The starting design was a nanobody (VHH) modelled against a helical surface of a TetR family transcriptional regulator from Actinomycetes, possibly a single domain of that protein.

Target sequence: MTPGRRGLQPRKQPRQARAELTKQRILTAAAHVFAEYGYAAGTTNRIAERARISIGSLYQYYPNKDAILAELLIRHLAREGA

Starting nanobody: QVQLQESGGGLVQPGGSLRLSCAASGSSIRFPMEGWYRQDPGKGRELVALIYEDGTTYYAGSVKGRFTISRDNAKNTVYLEMSSLKPEDTAVYYCNALRFLRGGGFRTFWGQGTQVTVSS

Predicted structure:
Amino acid sequence: MTPGRRGLQPRKQPRQARAELTKQRILTAAAHVFAEYGYAAGTTNRIAERARISIGSLYQYYPNKDAILAELLIRHLAREGA
Amino acid sequence: QVQLQESGGGLVQPGGSLRLSCAASGSSIRFPMEGWYRQDPGKGRELVALIYEDGTTYYAGSVKGRFTISRDNAKNTVYLEMSSLKPEDTAVYYCNALRFLRGGGFRTFWGQGTQVTVSS
Repeated sequence: MTPGRRGLQPRKQPRQARAELTKQRILTAAAHVFAEYGYAAGTTNRIAERARISIGSLYQYYPNKDAILAELLIRHLAREGA
Repeated sequence: QVQLQESGGGLVQPGGSLRLSCAASGSSIRFPMEGWYRQDPGKGRELVALIYEDGTTYYAGSVKGRFTISRDNAKNTVYLEMSSLKPEDTAVYYCNALRFLRGGGFRTFWGQGTQVTVSS
């Protein structure tokens, strides 16, 4: 990946890039599901369906919707700090 | 318009206890997630604890077992009970709440912060 050396932007490996794209699909789908159904009714099944992935695949990245929401917040706060 | 107001900070001795409060006004709607963060001068805000709409909680490793987050829905108030305080817990503590927006986005709200100082 990106030359793990100082002064150069680290470049993600192809596997890491694909995983990041899948995480982004999950997060985007989750935000829409939570907005549409509310958090309580925004189930991981609904998120997986909207992201067009299996529920098993979703669980490879996040154990539950609380973890998904925490990641949404973390990325949001990182963008505010930038 | 949602406003968050922290209170309960102060000066305590090591090993002491404090309870922080975060009162929300301008909304009776439950937030999907609320939390406490803390910030040392010159550094970014560090996550301390989260509480989710269903009551599930999360704690940073540095405070687990010593801090407890809870919520009183009738008062629209989130608490952080801090015990066994250490000098490294000294920081400005901020509460935060999240609300989803139509179209898949969300907005966060921050309080103004309350100072906690742990010093002998």

The binder's Pro32 and Met33 (CDR1), Tyr52 (CDR2), and Leu98, Phe100 and Phe106 (CDR3) covered a largely hydrophobic patch running from target Phe34 and Tyr39 to Leu69, Leu73 and His76. Framework residues Tyr37 and Trp110 rested against target Leu77. Numbering is sequential along each chain, not by an antibody scheme. All structures and effects described here came from computational prediction and may differ from real binding.

In the mutant D54G/F100Y, the substitutions replaced an aspartate close to the like-charged target Asp66 and a phenylalanine lying against target Phe34, Ala35, Tyr39 and Leu69. The pair was predicted to weaken binding. The mutant could not be placed reliably, and the two effects could not be separated.

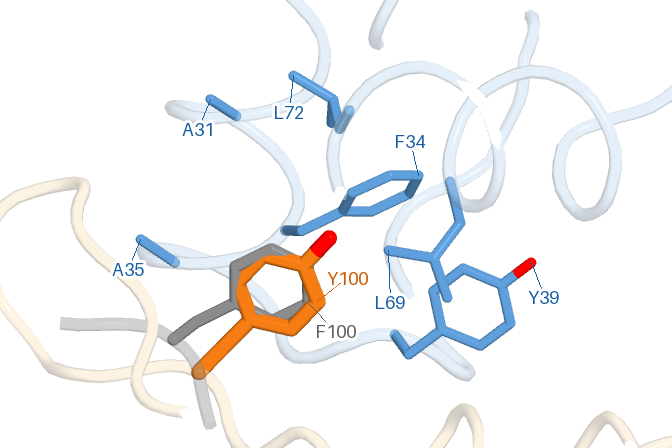
F100Y with target Phe34, Ala35, Tyr39 and Leu69; in close-ups the old side chain is gray, the new one orange and the target's residues blue. Here and below, any dashes link polar atoms that lie close in one sampled model; some don't hold up in repeat predictions, and the text doesn't count them.

P32V/F106N altered the proline contacting target Tyr39 and the ring contacting target Leu72 and His76. Computed binding went down sharply. No dependable pose emerged; either the loss of proline's rigidity or the loss of a hydrophobic ring could have contributed.

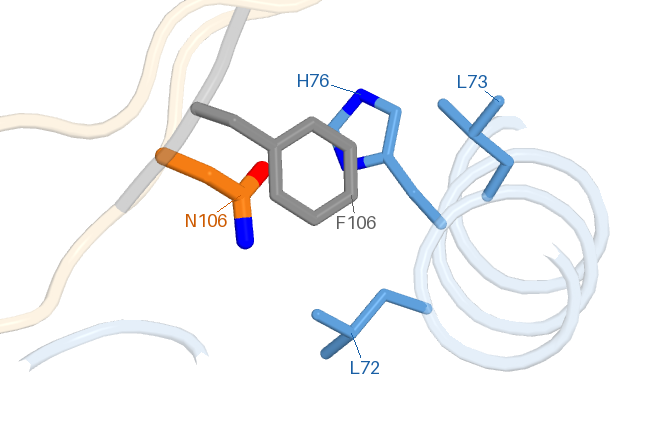
F106N with target Leu72, Leu73 and His76.

F100N exchanged the ring beside target Phe34, Ala35, Tyr39 and Leu69 for an amide. This mutant was predicted to bind far worse. Its placement was uncertain, and a short polar side chain probably could not cover this nonpolar site.

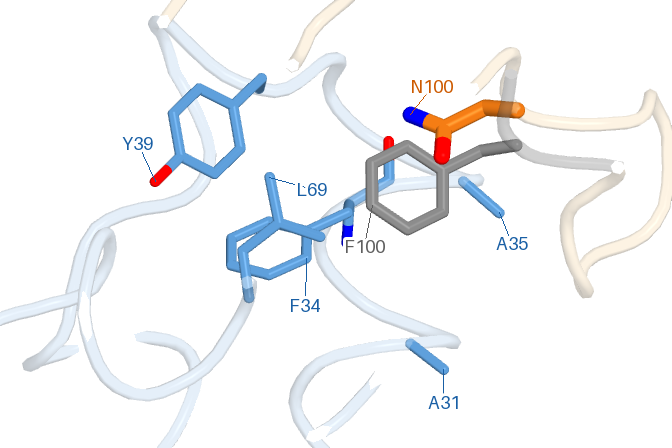
F100N laid onto the earlier design's pose, with target Phe34, Ala35, Tyr39 and Leu69.

M33L/T56G changed the methionine that lay on target Leu69, Ala70 and Leu73 and a CDR2 threonine that only grazed target Asp66. The pair was predicted to strengthen binding, and the mutant became the current lead. Leu33 retained both target leucines but not Ala70, while Gly56 stayed peripheral. A less flexible hydrophobic side chain may have helped, although neither substitution was tested alone.

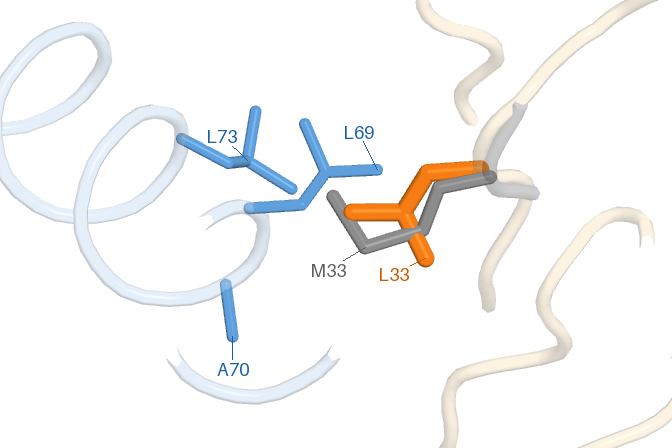
M33L with target Leu69, Ala70 and Leu73.

L33Y/D54A replaced that leucine, which contacted target Leu69 and Leu73, along with the aspartate near target Asp66. Computed binding fell steeply. The pose was unreliable, so any benefit from removing the charge repulsion could not be seen.

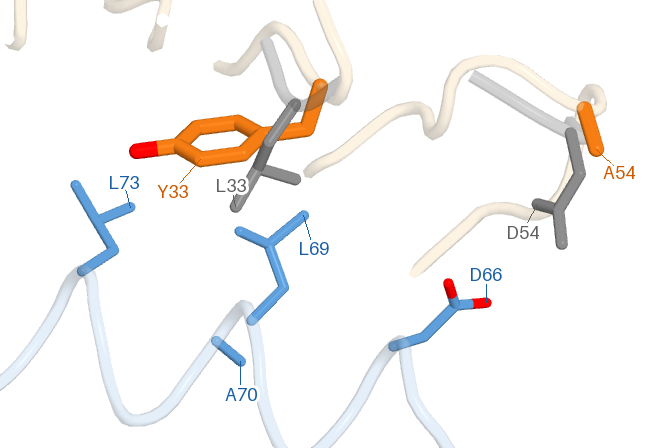
L33Y/D54A with target Asp66, Leu69, Ala70 and Leu73.

Y52L removed a tyrosine that lay against target Asp66 and Leu69 and hydrogen-bonded to the Asp66 backbone. The substitution was predicted to weaken binding greatly. No trustworthy pose resulted, suggesting a need for the flat ring, its hydroxyl or both.

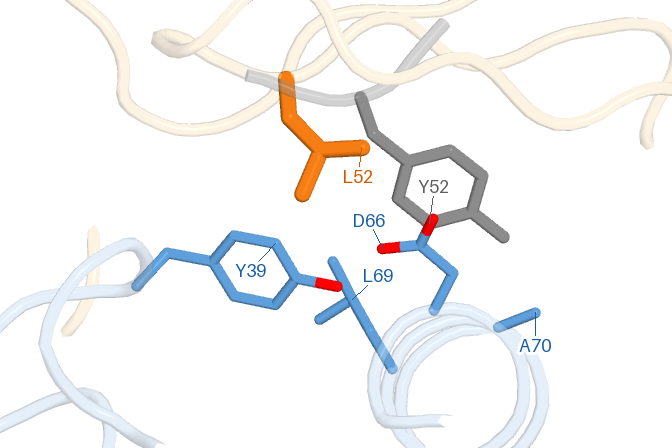
Y52L with target Tyr39, Asp66, Leu69 and Ala70.

L98I swapped the CDR3 leucine on target Leu69 and Leu73 for its isomer. The mutant was predicted to bind worse. Ile98 only brushed those residues, probably because branching nearer the backbone put its bulk in a different place.

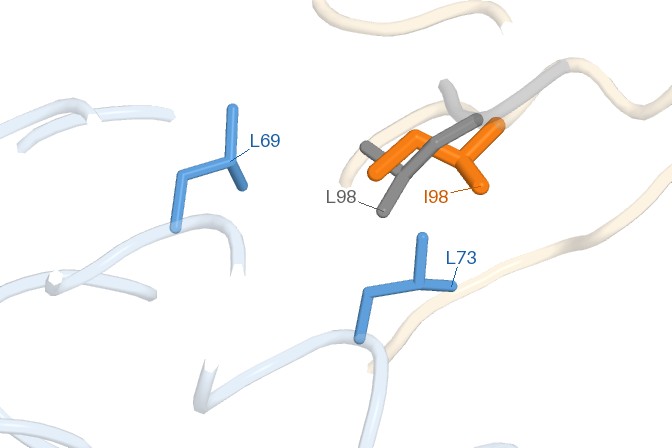
L98I with target Leu69 and Leu73.

F100L replaced the ring that, in the current lead, touched target Phe34, Ala35 and Leu69. Computed binding went down. Leu100 kept only Phe34, so it appeared too small to span the site despite being hydrophobic.

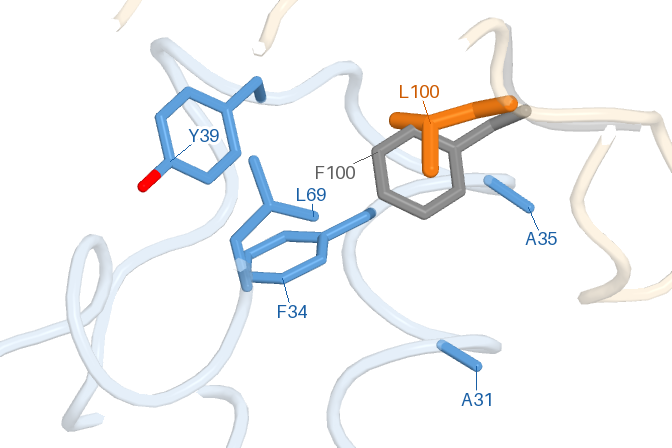
F100L with target Phe34, Ala35 and Leu69.

L98Q put an amide in place of the leucine facing target Leu69 and Leu73. A large loss of binding was predicted. The mutant had no well-defined pose, consistent with the cost of burying a polar group against two leucines.

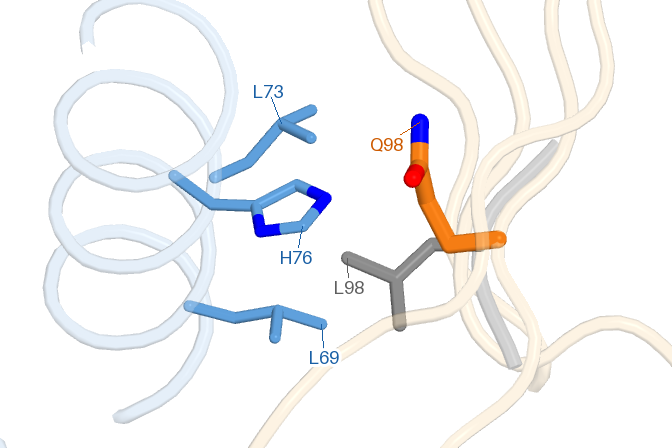
L98Q with target Leu69, Leu73 and His76.

L98Y introduced an aromatic ring at the same contact with target Leu69 and Leu73. This mutant was predicted to bind much worse. It could not be placed with confidence either. Together, the three substitutions suggested that position 98 depended on leucine's size and shape as well as its hydrophobicity.

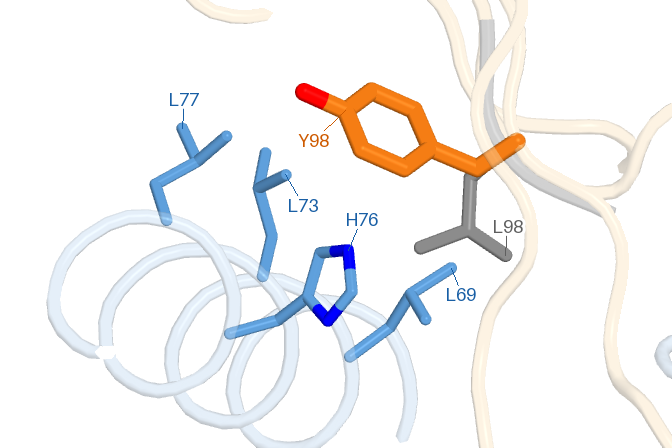
L98Y with target Leu69, Leu73, His76 and Leu77.

Y52F removed only the hydroxyl from the tyrosine that touched target Leu69 and hydrogen-bonded to the backbone of target Asp66. Computed binding went up, making this the current lead. Phe52 gave up the hydrogen bond but kept its contacts with Asp66 and Leu69 and added target Ala70. Read alongside Y52L, this implied that the ring was the important feature.

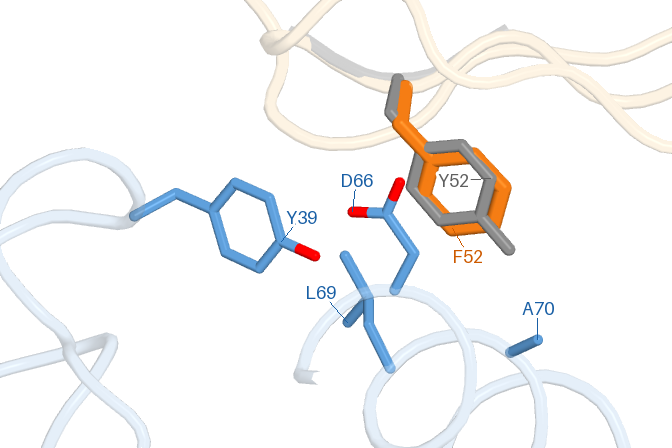
Y52F with target Tyr39, Asp66, Leu69 and Ala70.

F106L reduced the side chain lying on target Leu72 and His76. It was predicted to strengthen binding and was carried forward. Leu106 kept both contacts, and binder Thr108 gained packing against target Leu77 and a hydrogen bond to target Glu80. The smaller residue may have let this end of CDR3 settle closer to the helix.

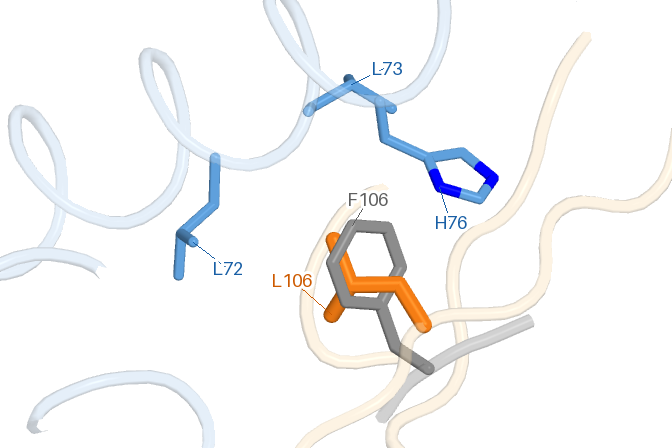
F106L with target Leu72, Leu73 and His76.

L33Q made the CDR1 contact with target Leu69 and Leu73 polar. The mutant was predicted to bind worse than the current lead. Gln33 held only Leu69, and binder Phe52 lost target Ala70, suggesting that a nonpolar residue here also supported neighbouring packing.

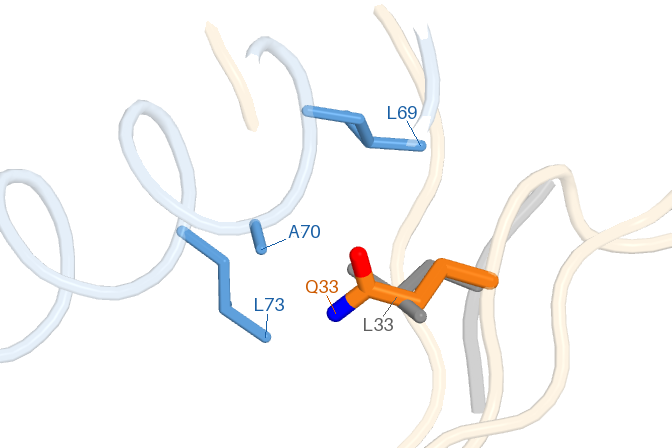
L33Q with target Leu69, Ala70 and Leu73.

P32Y replaced the proline against target Tyr39. Computed binding dropped substantially. Tyr32 still touched Tyr39, binder Glu53 gained a hydrogen bond to the backbone of target Ala40, and binder Phe100 reached target Ala31 and Leu72. However, Phe100 lost Tyr39 and binder Leu98 lost target Leu69. The bulkier, less constrained residue may have disturbed the central packing.

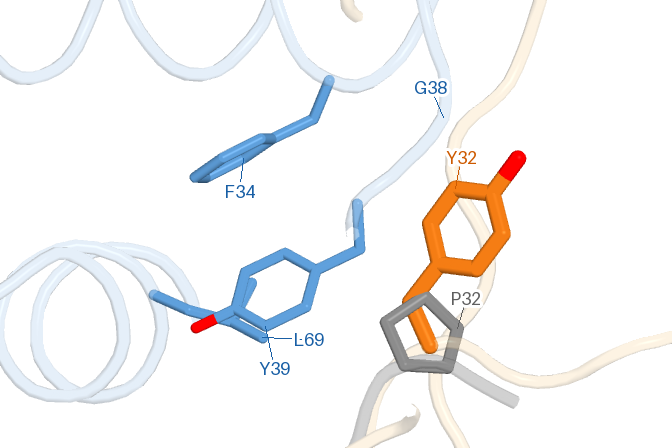
P32Y with target Phe34, Gly38, Tyr39 and Leu69.

L33F/G103D changed the leucine on target Leu69 and Leu73 and a CDR3 glycine at the margin of target His32. The pair was predicted to weaken binding markedly. The pose shifted, with Phe33 contacting target Tyr39 and Leu69 and Asp103 remaining marginal. Binder Leu50 and Phe100 gained contacts, but binder Pro32, Phe52 and Leu98 lost target Tyr39, Ala70 and Leu69, respectively. Crowding at position 33 was plausible, though the aspartate could also have contributed.

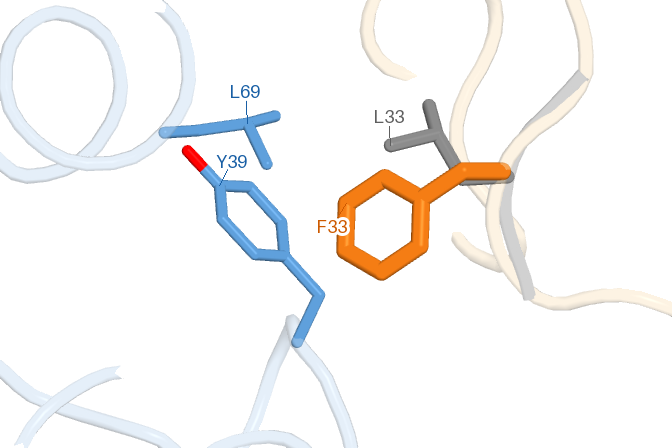
L33F with target Tyr39 and Leu69, the old binder laid onto the new pose.

L33I/F52Y altered the same leucine and restored the hydroxyl to the ring on target Asp66, Leu69 and Ala70. This mutant was predicted to bind far worse. In a shifted pose, both new residues touched target Tyr39 and Leu69, and Tyr52 hydrogen-bonded to Asp66. Ile33 no longer reached target Leu73, and binder Pro32 and Glu53 lost Tyr39. The hydrogen bond and a separation of binder Asp54 from Asp66 apparently did not compensate for the altered packing.

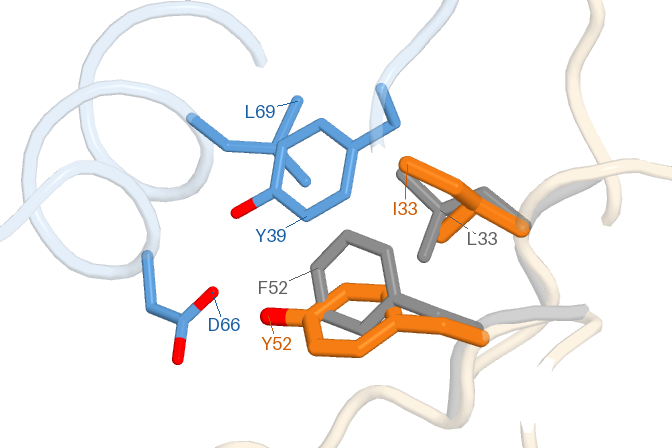
L33I/F52Y with target Tyr39, Asp66 and Leu69, the old binder laid onto the new pose.

L50Q/L101N replaced two leucines at the rim, one grazing target Ala70 and Leu73 and the other target Ala35. Computed binding rose, and the mutant became the current lead. Both amides stayed peripheral. Binder Phe100 gained target Ala31 and Leu72 but lost Tyr39, and binder Thr108 lost target Leu77. These contacts did not clearly explain the gain, and neither substitution could be credited alone.

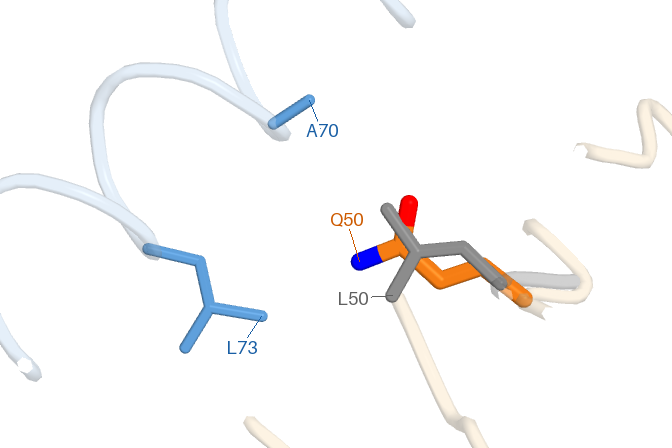
L50Q with target Ala70 and Leu73.

The best design overall thus carried M33L/L50Q/Y52F/T56G/L101N/F106L. It had a confidently modelled interface and was predicted to bind far better than the starting nanobody.

Final sequence: QVQLQESGGGLVQPGGSLRLSCAASGSSIRFPLEGWYRQDPGKGRELVAQIFEDGGTYYAGSVKGRFTISRDNAKNTVYLEMSSLKPEDTAVYYCNALRFNRGGGLRTFWGQGTQVTVSS

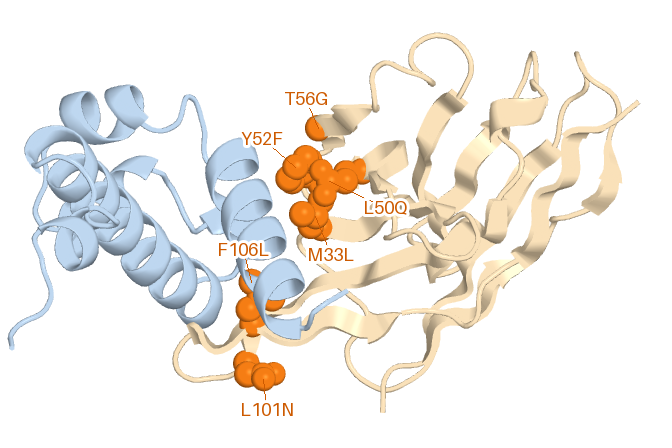
The final complex, with the target pale blue, the binder pale orange and side chains differing from the start as orange spheres.

The predictions favored closely fitted hydrophobic side chains around target Leu69 and Leu73: leucine at binder positions 33 and 98, and phenylalanine at 52 (against target Asp66 and Leu69) and 100 (against target Ala31, Phe34, Ala35, Leu69 and Leu72). They also favored binder Pro32 against target Tyr39 and binder Leu106 against target Leu72 and His76. The untested framework residues Tyr37 and Trp110 still covered target Leu77. Polar groups suited the rim, where binder Gln50 and Asn101 sat, and where binder Thr108 and the Gly103 backbone hydrogen-bonded to target Glu80 and His32, respectively. Binder Asp54 remained near target Asp66, and its removal was never tested alone. The predictions argued against amides at positions 33, 98 and 100, leucine in place of the rings at 52 and 100, isoleucine at 98, and tyrosine at 32 or 98. Aromatic residues and isoleucine at 33 also fared poorly, though only in double mutants.